# Editing a nanobody against a YdhG-like domain-containing protein

Target, a YdhG-like domain-containing protein from the Parcubacteria group: MIKTDIHLDELTEKSELLKRLHEVVLSAHPKIEHRLFPIYIVYSLGEQTVALIYYKGKLVKEGGLYIGLHLNEPPKNKKFVSAADIKYLGITHGAHVKNVGQLTPQALDTIRAIGRI

Starting nanobody and first template, numbered sequentially along the chain: QVQLVESGGGLVRTGGSLRLSCAASGSTFRYSVVKWYRQAPGLQREWIATIYNPRRIDYASSVEGRFTGSRENEETVYLYLNNLEPEDTAVYYCEVFSFETAKSYWGQGTQVTVSS

Computed backbone of the complex, before any changes:
Amino acid sequence: MIKTDIHLDELTEKSELLKRLHEVVLSAHPKIEHRLFPIYIVYSLGEQTVALIYYKGKLVKEGGLYIGLHLNEPPKNKKFVSAADIKYLGITHGAHVKNVGQLTPQALDTIRAIGRI
Amino acid sequence: QVQLVESGGGLVRTGGSLRLSCAASGSTFRYSVVKWYRQAPGLQREWIATIYNPRRIDYASSVEGRFTGSRENEETVYLYLNNLEPEDTAVYYCEVFSFETAKSYWGQGTQVTVSS
Repeated sequence: MIKTDIHLDELTEKSELLKRLHEVVLSAHPKIEHRLFPIYIVYSLGEQTVALIYYKGKLVKEGGLYIGLHLNEPPKNKKFVSAADIKYLGITHGAHVKNVGQLTPQALDTIRAIGRI
Repeated sequence: QVQLVESGGGLVRTGGSLRLSCAASGSTFRYSVVKWYRQAPGLQREWIATIYNPRRIDYASSVEGRFTGSRENEETVYLYLNNLEPEDTAVYYCEVFSFETAKSYWGQGTQVTVSS
């Protein structure tokens, strides 16, 4: 497991939201690793991309974050819609998240489902 | 509101062990991570461990291999301190973020003192 000290506070004005979303993704499976890129964070389980979070760039220019997930079956939470237009291999569904209040129990369960590959 | 209470601190000799606990009331740890910190006199608070869920725990390098976290249930976590050394002397704190209130909560701390 690779541990990376990421200064999340320096990446975006939504640093608290990013921190909490990051923690939820990591909580889904003990072996999830992450890598920081200029406009998003990529999460992997082995060679499989299981999630990404856009914190900067065109996709989130109106504010908030975008989280993309690798889901093996359609999510029950309707806020997570097809991510085909993101064109990122392995990412099937995603949602815009503007604040912590949008992270309802059902949304959190949906995110954590990435750990069931 | 979430209230956190740490306990289990005390005085032990070098090489000794303690079990710290962090108990929540008013909320649960179901979706939240629990973080452990410590603060020695005159130093800044130091991150020690993050308990994401029963199967995933990250440790600071300074304590990895000696400290072990666990989640007893959705209201209680433990931090086992083994092979303690005098430099582990500090007040130990737990912290949790509540998605329900969008706030972080801290316990009052529990003192660990390791004598030579």

All structures and binding changes described here are computed predictions, not experimental observations.

## Arg30Ser/Asn53Ile/Phe97Pro/Ser104Arg

In the binder, CDR1 Arg30 grazes target Asp109 and Arg112, while CDR2 Asn53 hydrogen-bonds to the backbone of target Ser27. In CDR3, Phe97 rests against target Arg20 and Val100, and Ser104 hydrogen-bonds to that same arginine.

The variant is predicted to bind far more weakly, and no reliable binding position emerges. Proline may distort CDR3, and the new arginine may repel target Arg20, but neither edit is isolated.

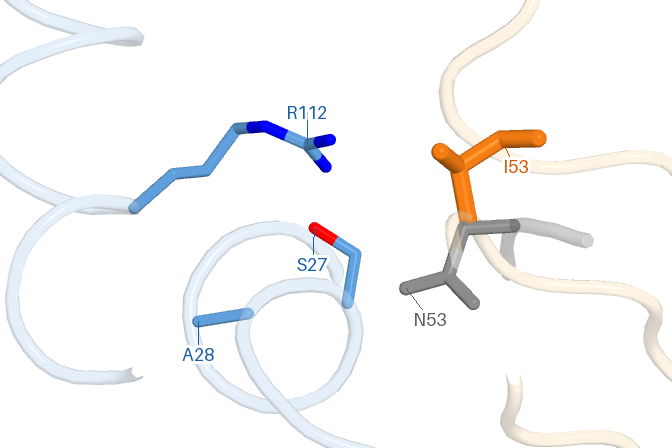
Asn53Ile overlaid on the template's pose near target Ser27, Ala28 and Arg112, with the old side chain gray, the new one orange and target residues blue. In every panel, a dashed line is a polar contact in that particular model; the text counts only contacts that most of the models share.

## Phe99Leu

Phe99 in the binder's CDR3 nestles among target Arg20, Val24, Val100, Leu103 and Leu108, a mostly hydrophobic patch.

Leucine brings a large predicted loss and leaves the binder's placement uncertain. In this template, the larger aromatic ring is probably needed to cover the patch.

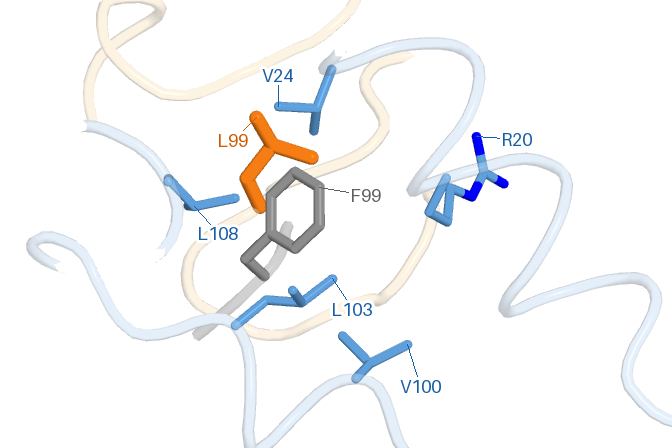
Phe99Leu overlaid on the template's pose, with target Arg20, Val24, Val100, Leu103 and Leu108.

## Lys35Arg/Pro54Asn/Asp58Ser/Phe99Leu

Binder Lys35 in CDR1 forms a salt bridge with target Glu23, close to the like-charged target Arg20. In CDR2, Pro54 has no stable contact and Asp58 leans on target Lys3. Binder Phe99 covers the hydrophobic patch.

This variant scores above the starting design and becomes the template.

The binder shifts on the target. Its Arg35 pairs with target Glu13 and Glu23 and lies against Lys19, despite the positive charge there and on Arg20. Binder Asn54 hydrogen-bonds to the backbone of target Leu26 and Ser27 and touches Pro30, where a helix gives way to a loop. Binder Ser58 makes no lasting contact, while Leu99 meets target Val24 and Ser27 and forms a backbone hydrogen bond with Arg112.

Elsewhere, binder Tyr31 loses target Pro105, Leu108 and Asp109. Framework Tyr37 gains hydrogen bonds to target Glu13 and Lys19, and framework Trp47 reaches target Asp9. The new polar contacts plausibly support a position that accommodates leucine, though no single edit can take the credit.

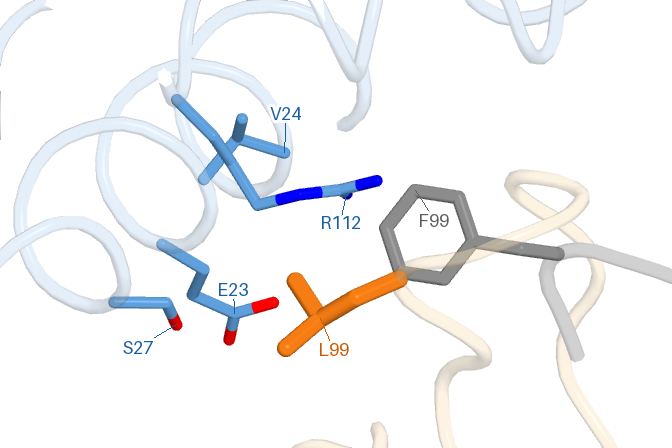
Phe99Leu with the old binder overlaid on the new pose, beside target Glu23, Val24, Ser27 and Arg112.

## Thr50Tyr/Arg56Glu/Glu100Asp/Ser104Asn

In the binder's CDR2, Thr50 brushes target Glu23, while Arg56 lies on target Leu26 and hydrogen-bonds to the backbone of Pro30 and Ile32. In CDR3, Glu100 skims target Pro105 and Leu108, and Ser104 bonds to target Arg20.

Together the edits are predicted to diminish binding sharply. The nanobody docks differently, with its Tyr50 on target Phe37 and Pro38, Glu56 on target Gly57 and Lys58, Asp100 on target Leu89, and Asn104 bonded to target Arg35. One possible cause is that glutamate cannot replace arginine as a hydrogen-bond donor to the target's loop.

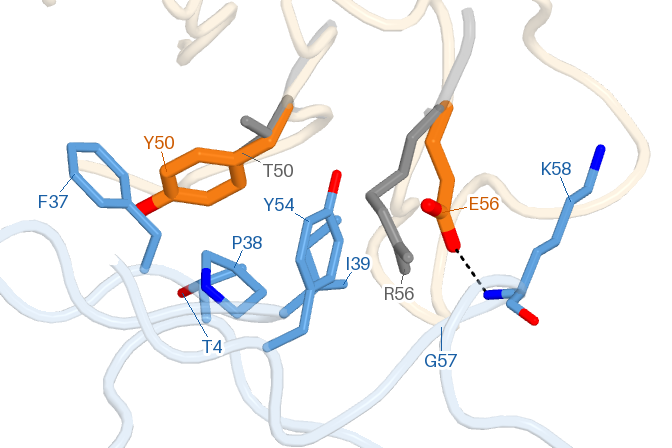
Arg56Glu and Thr50Tyr with the old binder overlaid on the new pose, near target Phe37, Pro38, Gly57 and Lys58.

## Glu100Trp

Binder Glu100 makes only glancing contact with target Pro105 and Leu108.

With tryptophan, the design scores far below the template and has no dependable placement. The bulky ring may not fit, although the sparse contacts offer little explanation.

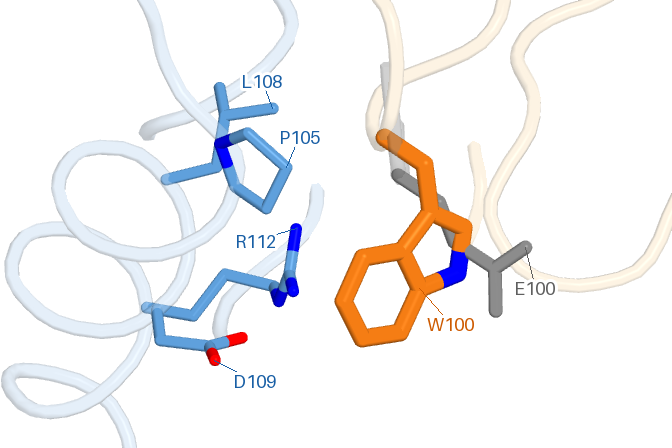
Glu100Trp overlaid on the template's pose, near target Pro105, Leu108, Asp109 and Arg112.

## Asn53Phe

In the current template, binder Asn53 only just reaches target Ser27.

The result is a large predicted loss. Phenylalanine makes the same marginal contact, and its neighbor Asn54 loses the hydrogen bond to the backbone of target Ser27. The ring seems to disturb CDR2 without adding useful packing.

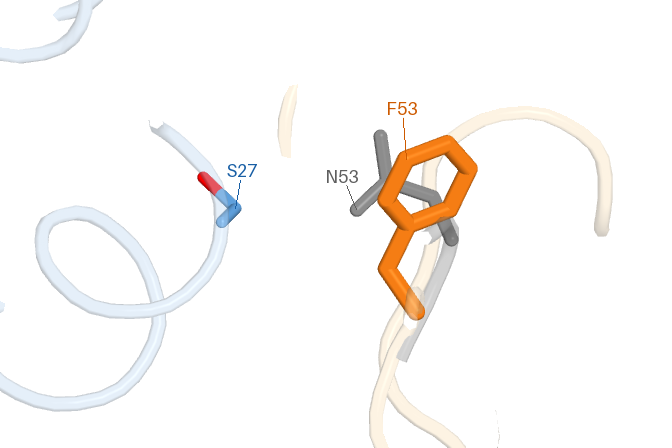
Asn53Phe beside target Ser27.

## Arg35Tyr/Asn53Thr/Asn54Tyr/Glu100Ile

Binder Arg35 pairs with target Glu13 and Glu23, and binder Asn54 bonds to the backbone of target Leu26 and Ser27. The binder's Asn53 and Glu100 touch the target only lightly.

Predicted binding is much weaker, with no well-defined complex. Removing the salt bridges is a plausible cause, but the accompanying edits could also contribute.

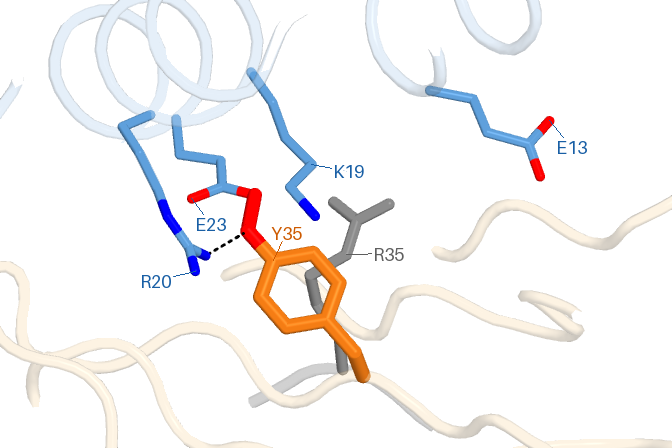
Arg35Tyr with target Glu13, Lys19, Arg20 and Glu23.

## Tyr52Arg

Tyr52 in the binder's CDR2 lies along a target helix, covering Glu23, Leu26 and Ser27.

The arginine variant scores far below the template and cannot be placed with confidence. Although an opposite charge is available on target Glu23, a flexible side chain apparently cannot replace the ring's broad packing surface.

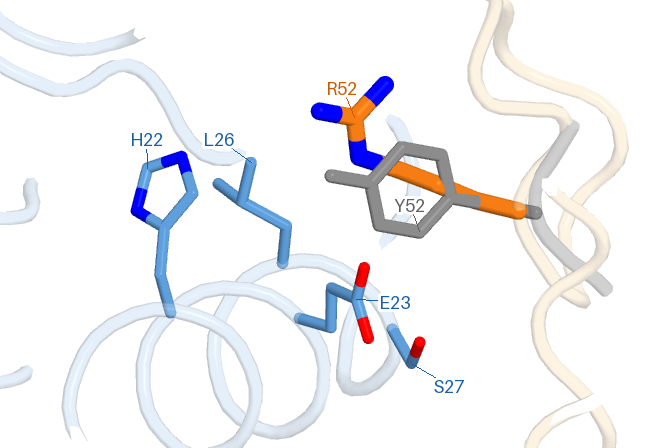
Tyr52Arg overlaid on the template's pose, with target His22, Glu23, Leu26 and Ser27.

## Arg55Gly

Binder Arg55 in CDR2 touches target Pro30 in the starting design but has no persistent contact in the template.

Glycine is predicted to boost binding, and this variant becomes the template. The new residue has no stable contact either, so contacts do not explain the gain. Its backbone freedom might ease the turn between binder Asn54 and Arg56, which both hold the target's backbone.

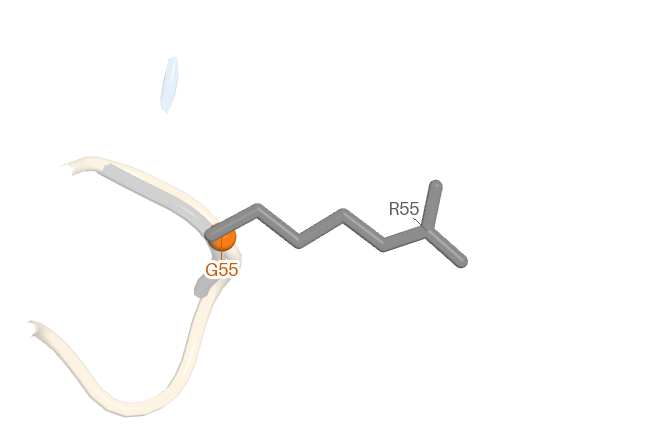
Arg55Gly, with no target residue near enough to be drawn.

## Ser104Asp

The binder's Ser104 hydrogen-bonds to target Arg20.

A large predicted loss follows. Aspartate does form a salt bridge with that arginine, but it also sits near the negative target Glu16. Repulsion and the cost of stripping water from a carboxylate may outweigh the new pairing.

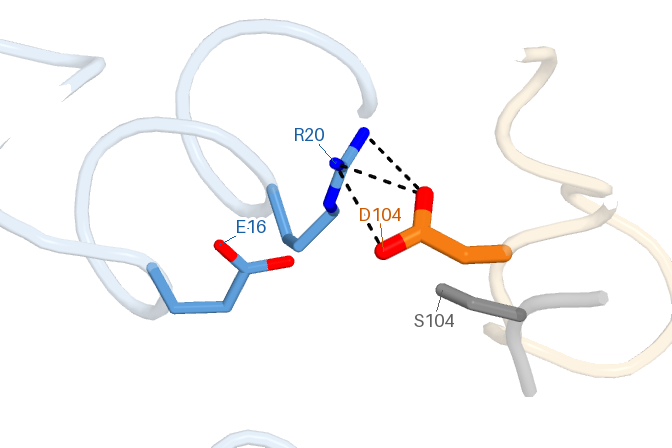
Ser104Asp with target Glu16 and Arg20.

## Val33Ile

Val33 in the binder's CDR1 sits against target Glu23.

The variant is predicted to bind more tightly and is carried forward as the template. Ile33 keeps that contact and extends to target Ser27, which binder Leu99 no longer touches. The extra carbon probably fills space along the helix while preserving valine's branched shape.

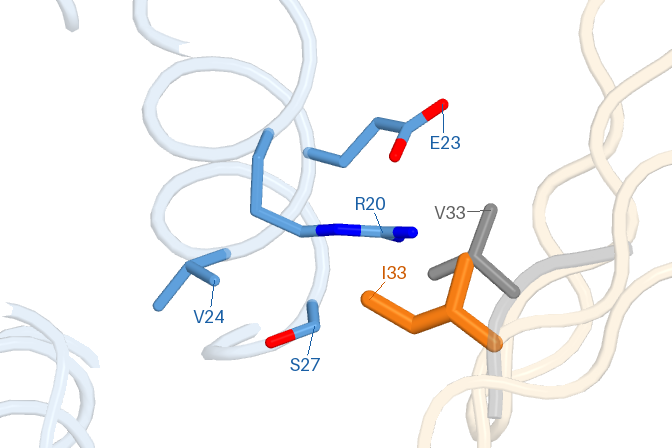
Val33Ile with target Arg20, Glu23, Val24 and Ser27.

## Arg35Gln/Thr50Tyr/Arg56Asp/Glu100Phe

Binder Arg35 now forms salt bridges with target Glu16 and Glu23, and binder Thr50 hydrogen-bonds to the latter. The binder's Arg56 holds the backbone of target Pro30 and Ile32, while its Glu100 grazes target Pro105.

This combination scores far below the template. The nanobody adopts another orientation, with Gln35 just reaching the target's own Arg35, Tyr50 on target Phe37 and Pro38, and Asp56 paired with target Lys58. Binder Phe100 meets target Leu89 and bonds backbone to backbone with target Thr49. Both variants that dock this differently combine Thr50Tyr with an acid at position 56, so either edit, or both, may drive the move.

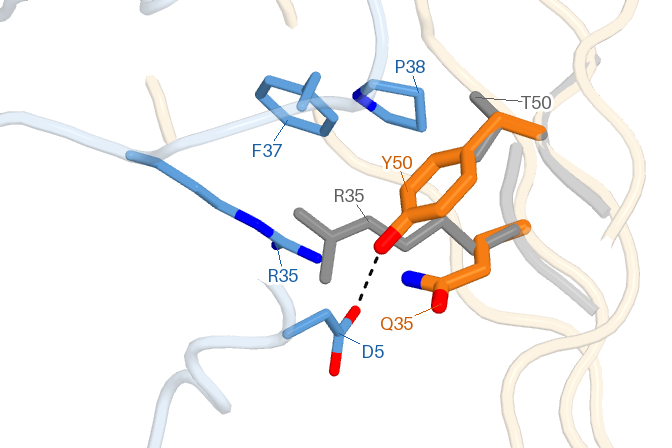
Arg35Gln and Thr50Tyr with the old binder overlaid on the new pose, near target Asp5, Arg35, Phe37 and Pro38.

## Ser58Glu

Binder Ser58 in CDR2 has no regular partner on the target.

Glutamate is predicted to diminish binding greatly, and the docking becomes uncertain. The contacts give no clear reason. Since the starting design accommodates aspartate here, length or the shifted binding position may matter as well as charge.

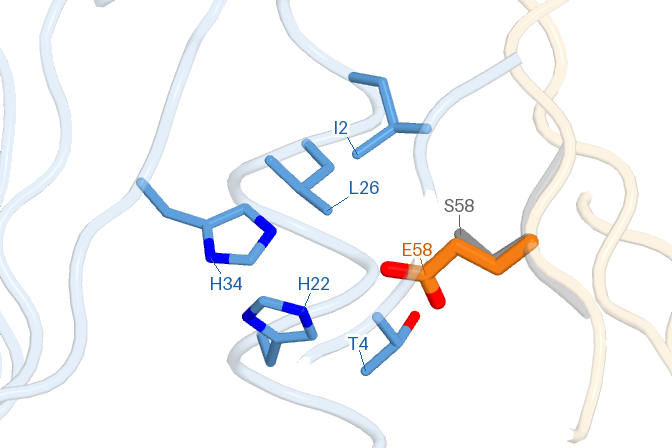
Ser58Glu overlaid on the template's pose, near target Ile2, Thr4, His22, Leu26 and His34.

## Tyr52His

Binder Tyr52 still covers target Glu23, Leu26 and Ser27.

The edit gives a large predicted loss, with no convincing placement. Histidine is aromatic but smaller and more polar. Taken with the arginine variant, this suggests that the helix favors a large, neutral ring.

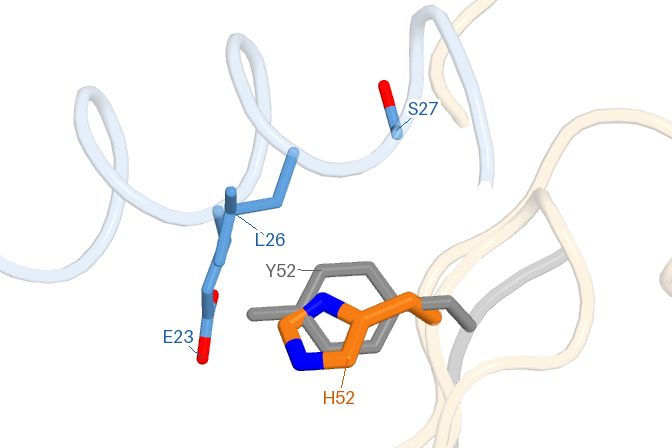
Tyr52His overlaid on the template's pose, with target Glu23, Leu26 and Ser27.

## Asn54Phe

Binder Asn54 hydrogen-bonds to the backbone of target Leu26 and Ser27 and rests on Pro30.

Predicted binding is essentially unchanged, and the template keeps asparagine. Phenylalanine spreads over target Ser27, Ala28, His29 and Pro30, while binder Asn53 and Leu99 gain contact with target Ser27. The added packing appears to offset the lost hydrogen bonds.

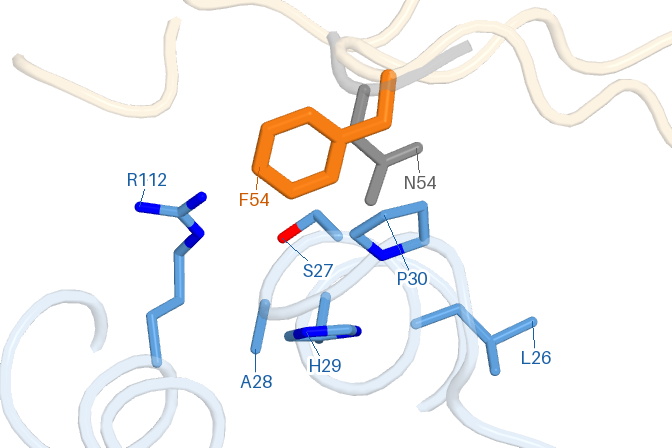
Asn54Phe with target Leu26, Ser27, Ala28, His29 and Pro30.

## Leu99Pro

Leu99 in the binder's CDR3 now lies against target Arg112.

With proline, the nanobody is predicted to bind far more weakly. It shifts, bringing Pro99 onto target Val24 and Ser27. Binder Arg35 trades target Glu16 for Glu13, which binder Tyr37 also engages, while binder Ile33 loses target Ser27 and Trp47 loses target Lys19. Proline's rigid backbone may reshape CDR3 and so unsettle distant contacts.

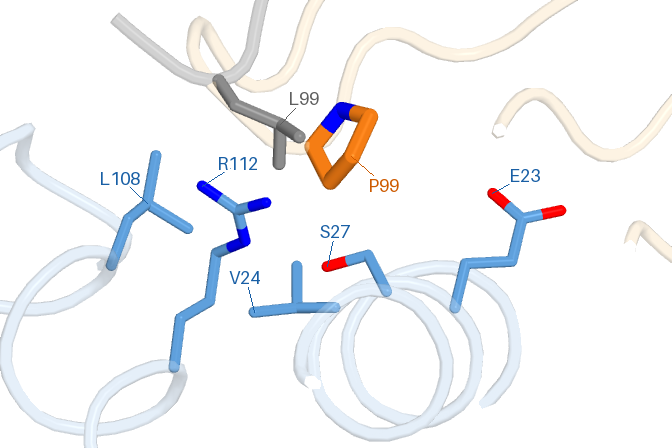
Leu99Pro with target Glu23, Val24, Ser27, Leu108 and Arg112.

## The resulting design: Val33Ile/Lys35Arg/Pro54Asn/Arg55Gly/Asp58Ser/Phe99Leu

The best design is predicted to bind far more tightly than the starting nanobody, and its interface is modelled with confidence.

Its sequence: QVQLVESGGGLVRTGGSLRLSCAASGSTFRYSIVRWYRQAPGLQREWIATIYNNGRISYASSVEGRFTGSRENEETVYLYLNNLEPEDTAVYYCEVFSLETAKSYWGQGTQVTVSS

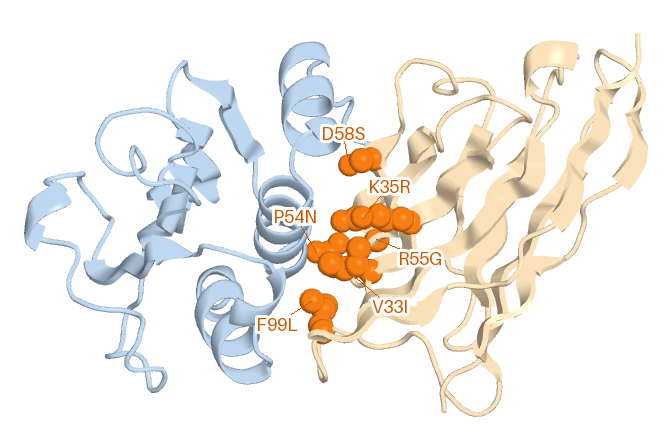
The whole final complex, with the target pale blue, the binder pale orange and side chains that differ from the start as orange spheres.

## What this target wants from a binder

The predictions favor a binder that follows the target's helical surface from Glu16 to Ser27 and holds the loop beyond it. At the charged end, they favor binder Arg35 pairing with target Glu16 and Glu23, Thr50 bonding to target Glu23, Glu95 pairing with target Arg20, and Trp47 lying against target Lys19.

Further along, the preferred packing comes from a branched isoleucine at binder position 33 and a broad tyrosine ring at 52. Binder Arg56 supplies hydrogen bonds to the loop's backbone, position 54 takes either a hydrogen-bonding asparagine or a packing phenylalanine, and glycine is favored over arginine between them. In CDR3, nonpolar side chains complete the interface: Phe97 on target Arg20 and Leu108, Leu99 on target Arg112, and Ala102 on target Thr104, Pro105 and Leu108.

On the binder, the predictions argue against arginine or histidine at 52, phenylalanine at 53, glutamate at 58, proline at 99, tryptophan at 100 and aspartate at 104. Removing Arg35 or Arg56 also looks risky, though it is only tried alongside other edits. Leucine at 99 depends on context: it gives a large predicted loss alone, yet is part of a predicted gain with Lys35Arg/Pro54Asn/Asp58Ser.